# Substitutions in a minibinder against a Leptospiraceae anti-sigma factor antagonist

The target was an anti-sigma factor antagonist from Leptospiraceae.

Target sequence: MENFNTEILTEGTTCTIRIQGSISLKNAFALKELIIKKHGEGFTEIILDFSGDAYLDSSGIGAIFNSQKYVTERNGSLKLKNISRDVMTILKIANLDKHLDIIR

Starting binder sequence: GDDFDENLTDDEKVFLLFDKGLKKLFEKVMKAEEKDEELAKKLKKKFRKFFEVQNKLFDGEDYKDVLKELLELQ

Computed backbone of the complex, before any changes:
């Protein structure tokens, strides 16, 4: 169901999901479902960490945006860490860079 | 796997169509930004609209309705 690996680190109510591999059409839904699951487990802050050579396309960005909408509507937060230059360019074109909480 | 073309579900096919269209629009935006500021602005608006319509599939909207919107955007 996925072509990416995750390493999950928790601290208090913060869940950091380090992503390795490619997030594309077939596994973009799996990323959304993982985020929703962790929020439902009580983690109010979720951090997606892309330092592990993660690759995103428009489908992956769509999953992240949709997940952020879900989480923020339910009093949580979703933050993005270590976003690549290419992904940042796509976010700016989509006008999402101002609406997503991007760290570093 | 042999789920290339024949084993894709209909909603996966719709995602693929959007992904291809968004990649082409992204390339056009990048070229236009060097040459024609007004064209780049128009292409960015089209890119955002395509992205918004694709995102409806994550909201659980019927892929047939989403496909209809895609065809109207082209």
């Amino acid at each position: 169901m996925e072509n990416f690996n995750t390493e999950i680190l928790t601290e208090g109510t913060t869940c950091t999901i380090r992503i390795q591999g490619s997030i594309s059409l077939k596994n973009a839904f799996a990323l959304k479902e993982l985020i929703i699951k962790k929020h439902g487990e009580g983690f109010t802050e979720i951090i997606l960490d892309f330092s592990g050579d993660a690759y995103l396309d428009s489908s992956g960005i769509g999953a992240i945006f949709n997940s952020q909408k879900y989480v923020t509507e339910r009093n949580g937060s979703l933050k993005l860490k270590n976003i690549s230059r290419d992904v940042m360019t796509i976010l700016k074109i989509a006008n999402l860079d101002k609406h997503l909480d991007i760290i570093r | 796997g042999d789920d290339f073309d024949e084993n894709l579900t209909d909603d996966e096919k719709v995602f693929l169509l959007f992904d291809k269209g968004l990649k082409k629009l992204f390339e056009k935006v990048m070229k236009a930004e060097e040459k024609d500021e007004e064209l780049a602005k128009k292409l960015k608006k089209k890119f955002r609209k395509f992205f918004e319509v694709q995102n409806k599939l994550f909201d659980g909207e019927d892929y047939k309705d989403v496909l209809k919107e895609l065809l109207e955007l082209q």

Every structure and binding outcome described here was predicted by computation rather than measured.

## F58→V

Binder F58, in helix 3, lay against target A28, F29, G62, A63 and N66, and its backbone hydrogen-bonded to K32. Valine was computed to be unfavorable relative to the starting design, which remained the incumbent. The mutant could not be placed reliably on the target, suggesting that valine was too small to span this patch.

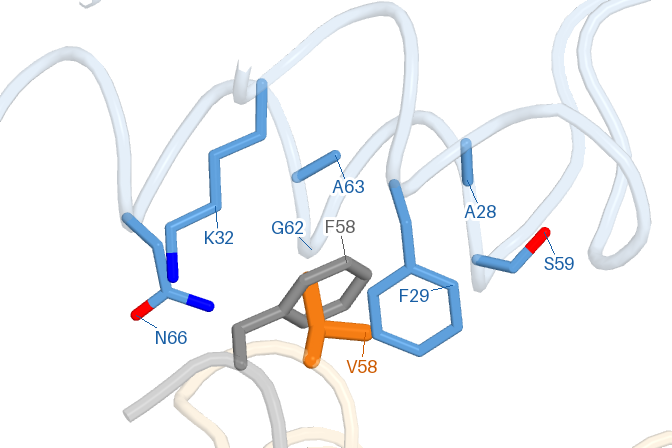
F58→V, with the old side chain in gray, the new one in orange, and target A28, F29, K32, G62, A63 and N66 in blue. Only one of the repeated predictions is pictured each time, with dashes for its possible hydrogen bonds; the text counts only contacts that most of the models share.

## D3→L

Binder D3, in helix 1, only grazed target K26. The substitution was predicted to be neutral and was not kept. Leucine found no lasting partner, as might be expected at the fringe of the interface.

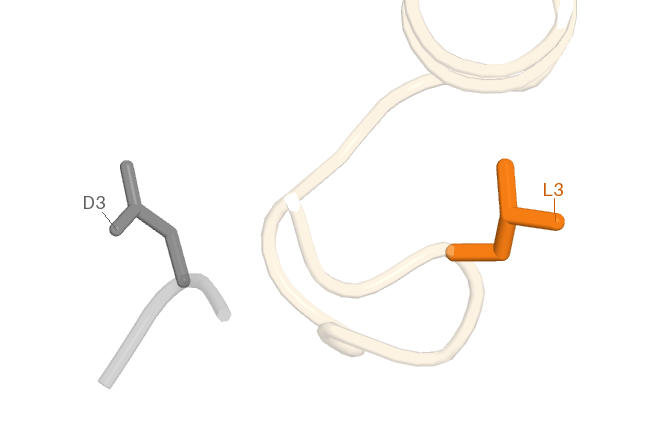
D3→L, with the old binder overlaid on the new pose and no target residue near enough to draw.

## L22→A/M30→I

In binder helix 2, L22 rested on target S58 and M30 on target T89. The predicted effect was strongly positive, and this mutant became the incumbent. Both new side chains made only light contact. However, binder D19 gained contact with target D57 and a hydrogen bond to the S59 backbone, and binder F47 reached target I90, while binder F51 left target G62. Shorter side chains may have let the helices settle better, although neither substitution was tested alone.

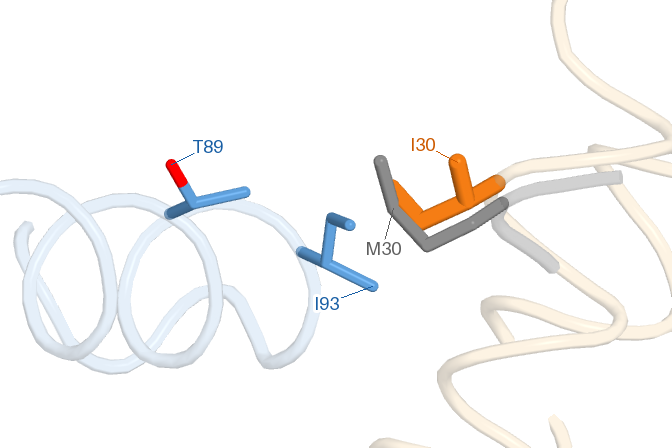
M30→I beside target T89 and I93.

## L16→I/D19→Y/F58→Y

Binder L16 touched target L25, binder D19 hydrogen-bonded to target S58 and S59, and binder F58 covered the patch around target F29. By the model, the mutant was far less likely to bind than the incumbent. No dependable pose emerged. Loss of the aspartate's hydrogen bonds was one possible cause, but the three effects could not be separated.

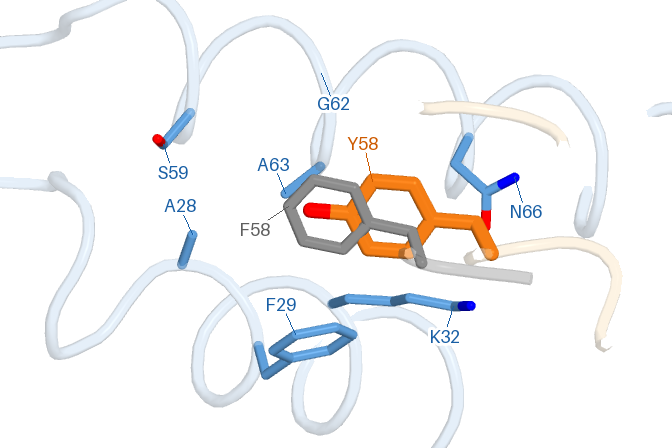
F58→Y among target A28, F29, K32, G62, A63 and N66.

## D3→R/F26→Y

Binder D3 had no stable contact, whereas F26, in helix 2, lay across target T89, I90 and I93. The pair was computed to be neutral, and the incumbent stood. Arginine stayed free of the target, and tyrosine retained I90 and I93. Binder R48 gained hydrogen bonds to the backbone of target A94 and N95, while binder Q54 lost one to target S58. Either aromatic ring apparently suited the target isoleucines.

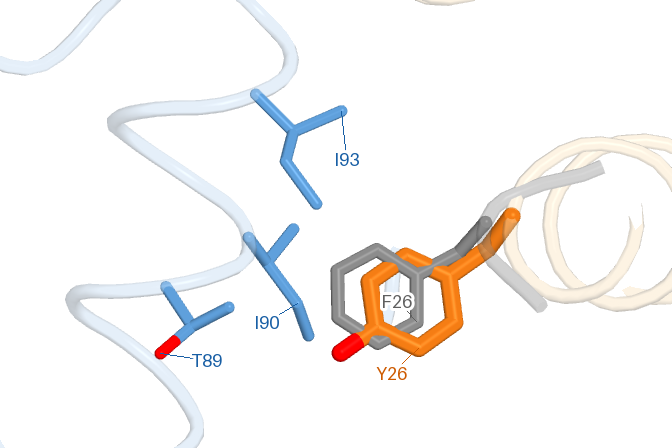
F26→Y beside target T89, I90 and I93.

## L8→P/L16→N/F47→L

Binder loop residue L8 brushed target M1, binder L16 touched target L25, and F47 in binder helix 3 met target I90, I93 and A94. The combination was predicted to be strongly deleterious, and its placement was uncertain. Reduced hydrophobic coverage at two sites, or a loop constrained by proline, could have been responsible.

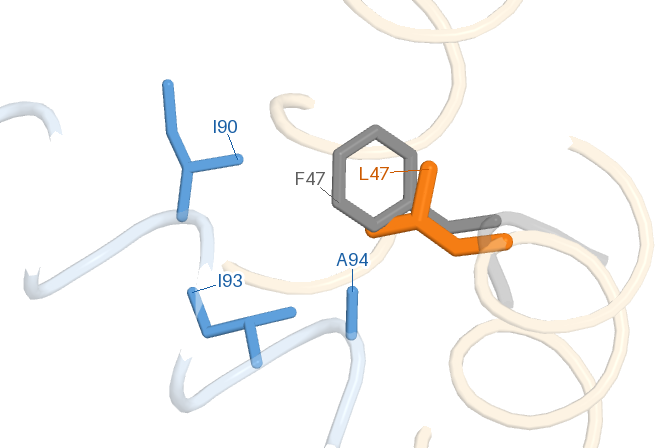
F47→L beside target I90, I93 and A94.

## L16→W/D19→R/F47→R

Binder L16, D19 and F47 engaged, respectively, target L25, the D57–S59 segment and the nonpolar patch around I93. The predicted effect was strongly negative, with no reliable complex. Crowding by tryptophan, loss of the serine hydrogen bonds and a charge on a hydrophobic surface were all plausible causes.

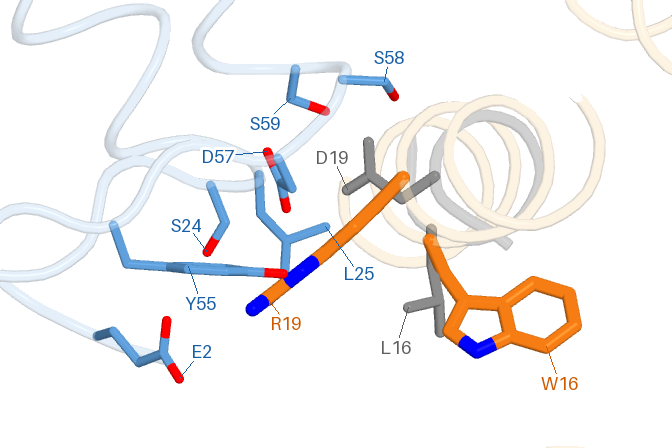
D19→R and L16→W overlaid on the earlier design's pose, near target L25, Y55, D57, S58 and S59.

## E12→D/F15→D/E33→A

In binder helix 2, E12 formed a salt bridge with target K26, F15 contacted target L25 and F29, and E33 had no regular partner. This mutant was computed to be unfavorable. The salt bridge survived, but binder D15 did not reach target F29, and binder D19 lost hydrogen bonds to target S58 and the S59 backbone. A carboxylate probably suited the nonpolar surroundings of position 15 poorly.

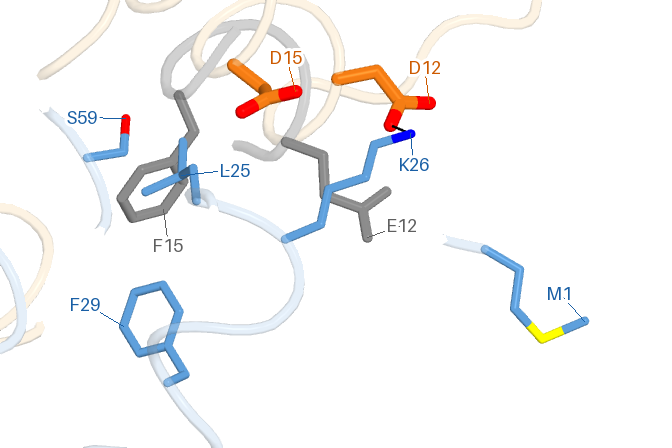
F15→D and E12→D near target M1, L25, K26, F29 and S59.

## E12→M/L57→K

Binder E12 paired with target K26, and L57, in binder helix 3, lightly touched target F29. The model made this mutant much less likely to bind and gave no trustworthy pose. Removing the salt bridge, placing a lysine beside a nonpolar patch, or both may have contributed.

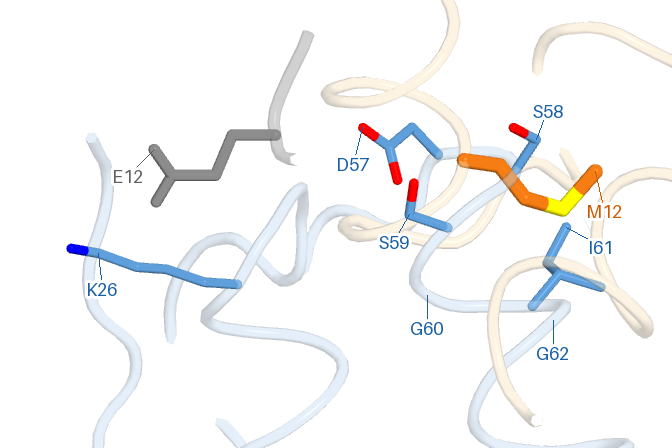
E12→M overlaid on the earlier design's pose, with target K26 and D57 through G62.

## F15→E/I30→S

Binder F15 sat against target L25 and F29, while binder I30 skimmed target T89 and I93. The substitutions were predicted to be deleterious. Glutamate kept only L25, serine made no lasting contact, and binder D19 lost its hydrogen bonds to target S59. Again an acid at position 15 coincided with disruption at D19, although the serine may also have mattered.

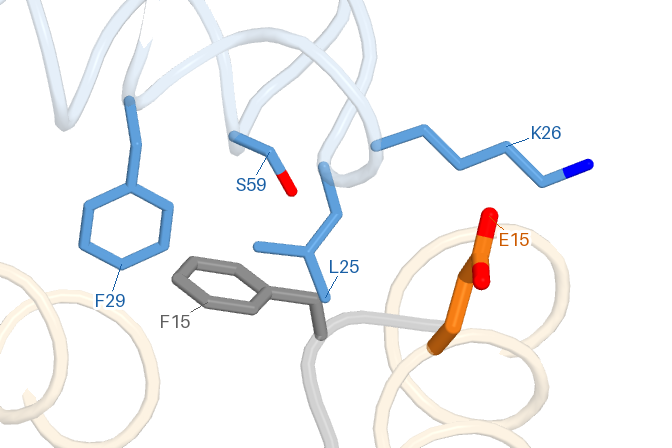
F15→E near target L25, K26, F29 and S59.

## F15→L

Binder F15, the partner of target L25 and F29, was next replaced alone. Leucine was predicted to be beneficial and was carried forward in a new incumbent. It preserved both contacts, while binder D11 and E12 gained contact with target F29 and the backbone of binder N7 bonded to target K26. A smaller but still hydrophobic side chain probably let this end of helix 2 approach more closely.

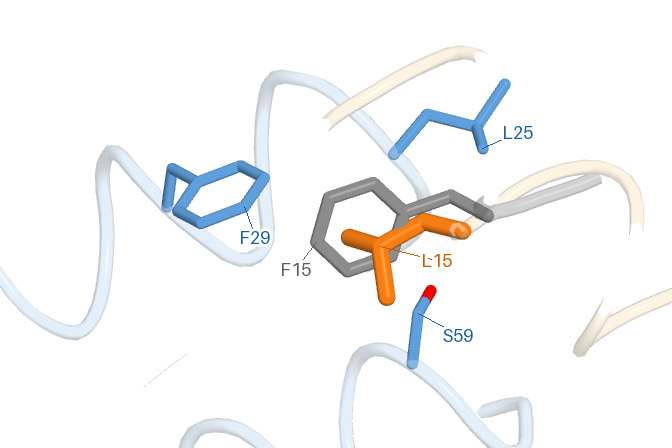
F15→L beside target L25, F29 and S59.

## F26→A

The ring of binder F26 covered target T89, I90 and I93. Truncation to alanine was computed to be unfavorable. The methyl group scarcely reached I90 and I93, and other contacts were unchanged, pointing to lost hydrophobic burial as the cause.

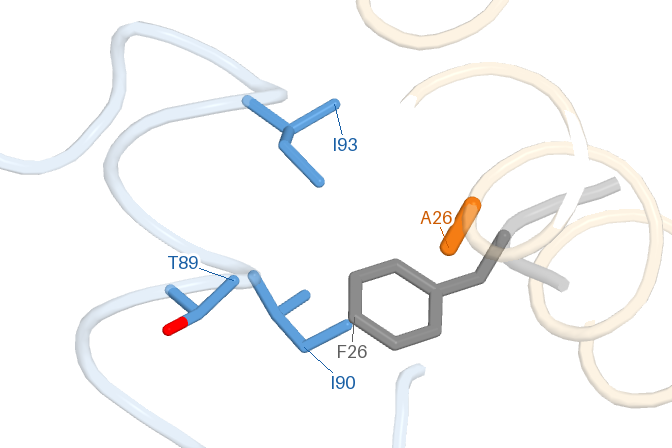
F26→A beside target T89, I90 and I93.

## F58→Y

Binder F58 occupied the surface formed by target A28, F29, G62, A63 and N66. The predicted effect of tyrosine was negligible, so phenylalanine stayed. Tyrosine kept most contacts, giving up A28 and adding a hydrogen bond to the backbone of target S59. Unlike valine, it evidently supplied enough surface. This hinted that L16→I or D19→Y accounted for the earlier triple mutant's result, though the background differed.

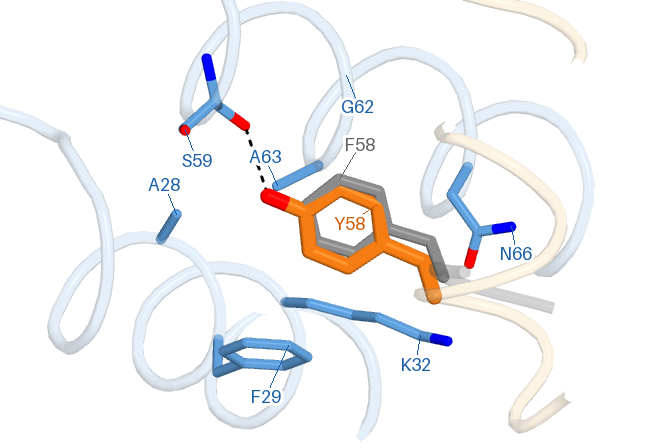
F58→Y among target A28, F29, S59, G62, A63 and N66.

## L16→I/F51→I/N55→I

Binder L16 touched target L25. In binder helix 3, F51 contacted target S58, I61, A94 and L96, and N55 touched target F65 and hydrogen-bonded to N66. The combination was computed to be highly unfavorable. Binder I16 kept its contact, but I51 lost target L96 and I55, which picked up L96, could not replace the bond to N66. Several contacts with target K26 and F29 also disappeared, so the penalty may have had several sources.

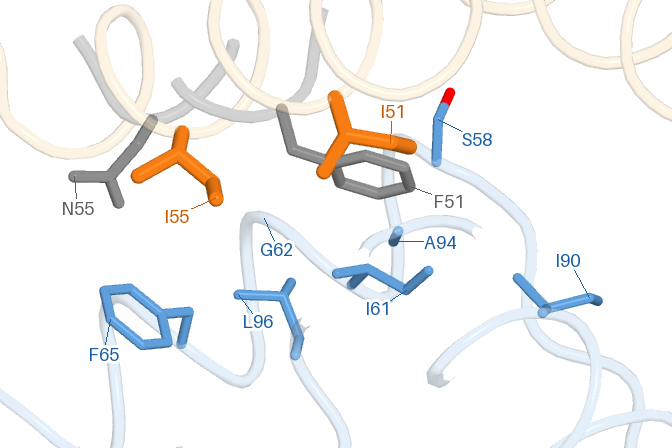
F51→I and N55→I near target S58, I61, F65, A94 and L96.

## L8→A

In the incumbent, binder L8 leaned on target K26. By the model, the alanine mutant was about as likely to bind, and it was not adopted. That contact vanished, along with the hydrogen bond from binder N7, suggesting that these loop interactions contributed little.

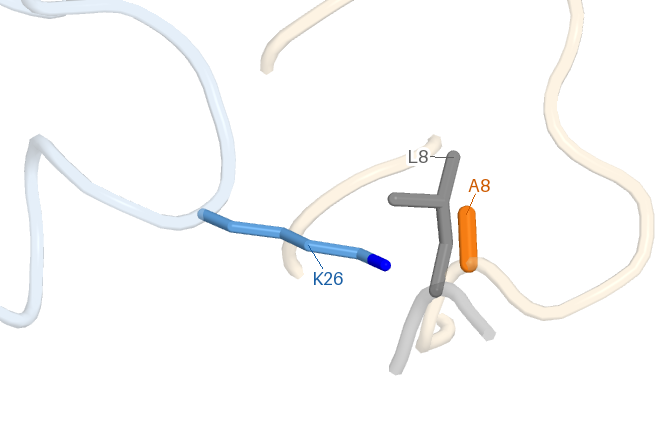
L8→A beside target K26.

## E12→Q/K23→R/L73→I

Binder E12 now touched target K26 and F29 without a salt bridge, while binder K23 (helix 2) and L73 (helix 4) had no persistent target contacts. The predicted effect was positive, and all three substitutions entered the incumbent. Glutamine met target L25 and hydrogen-bonded to the K26 backbone, while binder N7 lost its bond to K26. An amide can donate a hydrogen bond where a carboxylate cannot, which may explain the gain. Binder R23 and I73 stayed off the interface, but indirect effects could not be excluded.

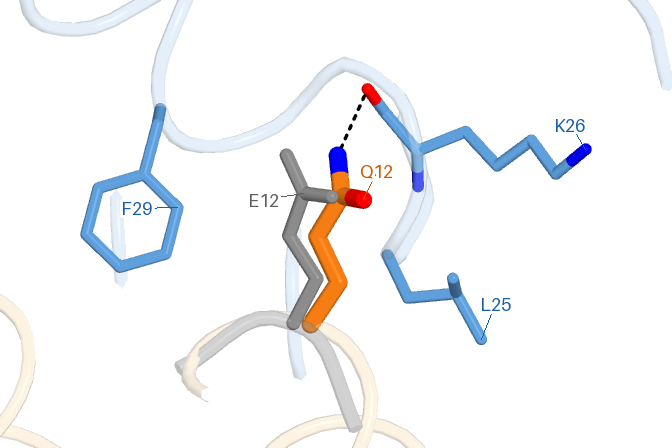
E12→Q beside target L25, K26 and F29.

## F50→A/N55→I

Binder F50, in helix 3, had no stable target partner, whereas N55 touched target F65 and bonded to N66. This mutant was less likely to bind, by the model. Isoleucine lay against target G62, F65 and N66 without the hydrogen bond, and binder D19 and Q54 lost their bonds to target S58. Nonpolar contact apparently did not compensate, although removing F50 might also have loosened the binder's fold.

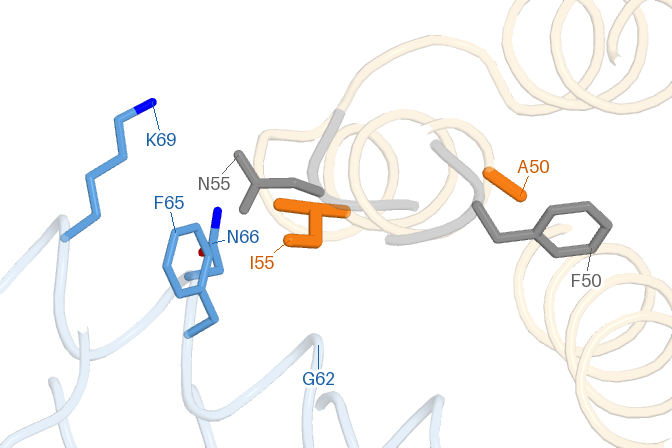
N55→I and F50→A with target G62, F65, N66 and K69.

## D11→T/K45→E/N55→I

Binder D11, in helix 2, touched target F29, binder K45, in helix 3, had no regular contact, and binder N55 bonded to target N66. Together the substitutions were predicted to be strongly deleterious. Threonine kept F29, glutamate stayed off the target, and isoleucine bonded to N66 only through its own backbone. Binder Q12 lost its bond to target K26, and binder L57 left target F29. The missing amide was again a plausible factor, but the contacts did not clearly explain the size of the penalty.

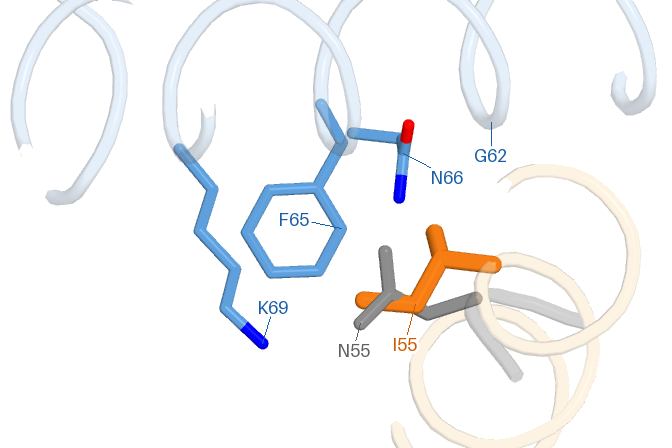
N55→I beside target G62, F65, N66 and K69.

## G1→S/F4→A/D19→E

Binder G1 and F4, at the N-terminal end, had no lasting target contacts. Binder D19 bonded to target S58 and S59, close to the like-charged D57. The mutant was computed to be neutral and was not retained. Glutamate bonded to the side chain and backbone of S58 and remained near D57, while the other two positions stayed unengaged. Either acid seemed able to serve as the acceptor here.

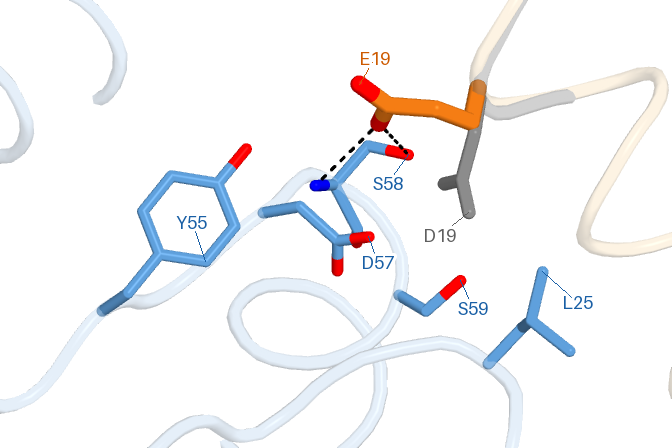
D19→E near target L25, Y55, D57, S58 and S59.

## The final design and what the target favors

The best design carried E12→Q/F15→L/L22→A/K23→R/M30→I/L73→I and, by the model, was far more likely to bind than the starting design.

Final binder sequence: GDDFDENLTDDQKVLLLFDKGARKLFEKVIKAEEKDEELAKKLKKKFRKFFEVQNKLFDGEDYKDVLKELLEIQ

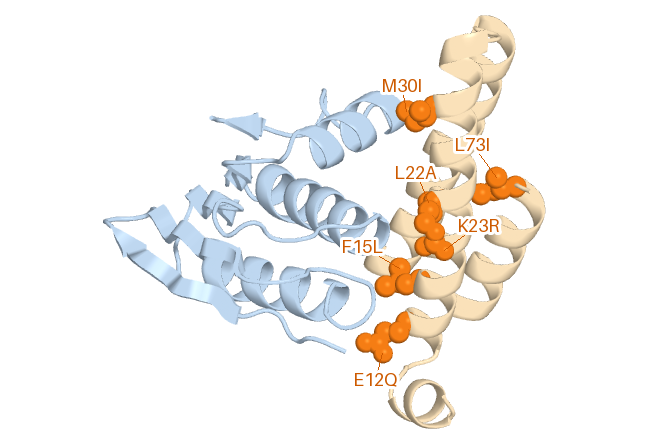
The final complex, with the target in pale blue, the binder in pale orange and side chains that differ from the start as orange spheres.

The predictions favored an interface carried by binder helices 2 and 3. It used aromatic rings at binder positions 26 and 47 against target I90 and I93, at 51 against target I61 and L96, and at 58 over target F29, G62 and A63. Tyrosine was tolerated at 26 and 58, where small side chains were disfavored. Against target L25 and F29, binder position 15 did better with leucine than with phenylalanine. Compact residues at 22 and 30 were favored as a pair.

The favored polar groups were an acid at binder position 19 for target S58 and S59, asparagine at 55 for target N66, and possibly glutamine at 12 for the backbone of target K26. Binder D59 formed a salt bridge with target K69 but was never varied.

On the evidence of combined substitutions only, the predictions argued against acids at binder position 15, tyrosine or arginine at 19, isoleucine at 55, the E12→M/L57→K pair, and replacing L16, F47 or F51.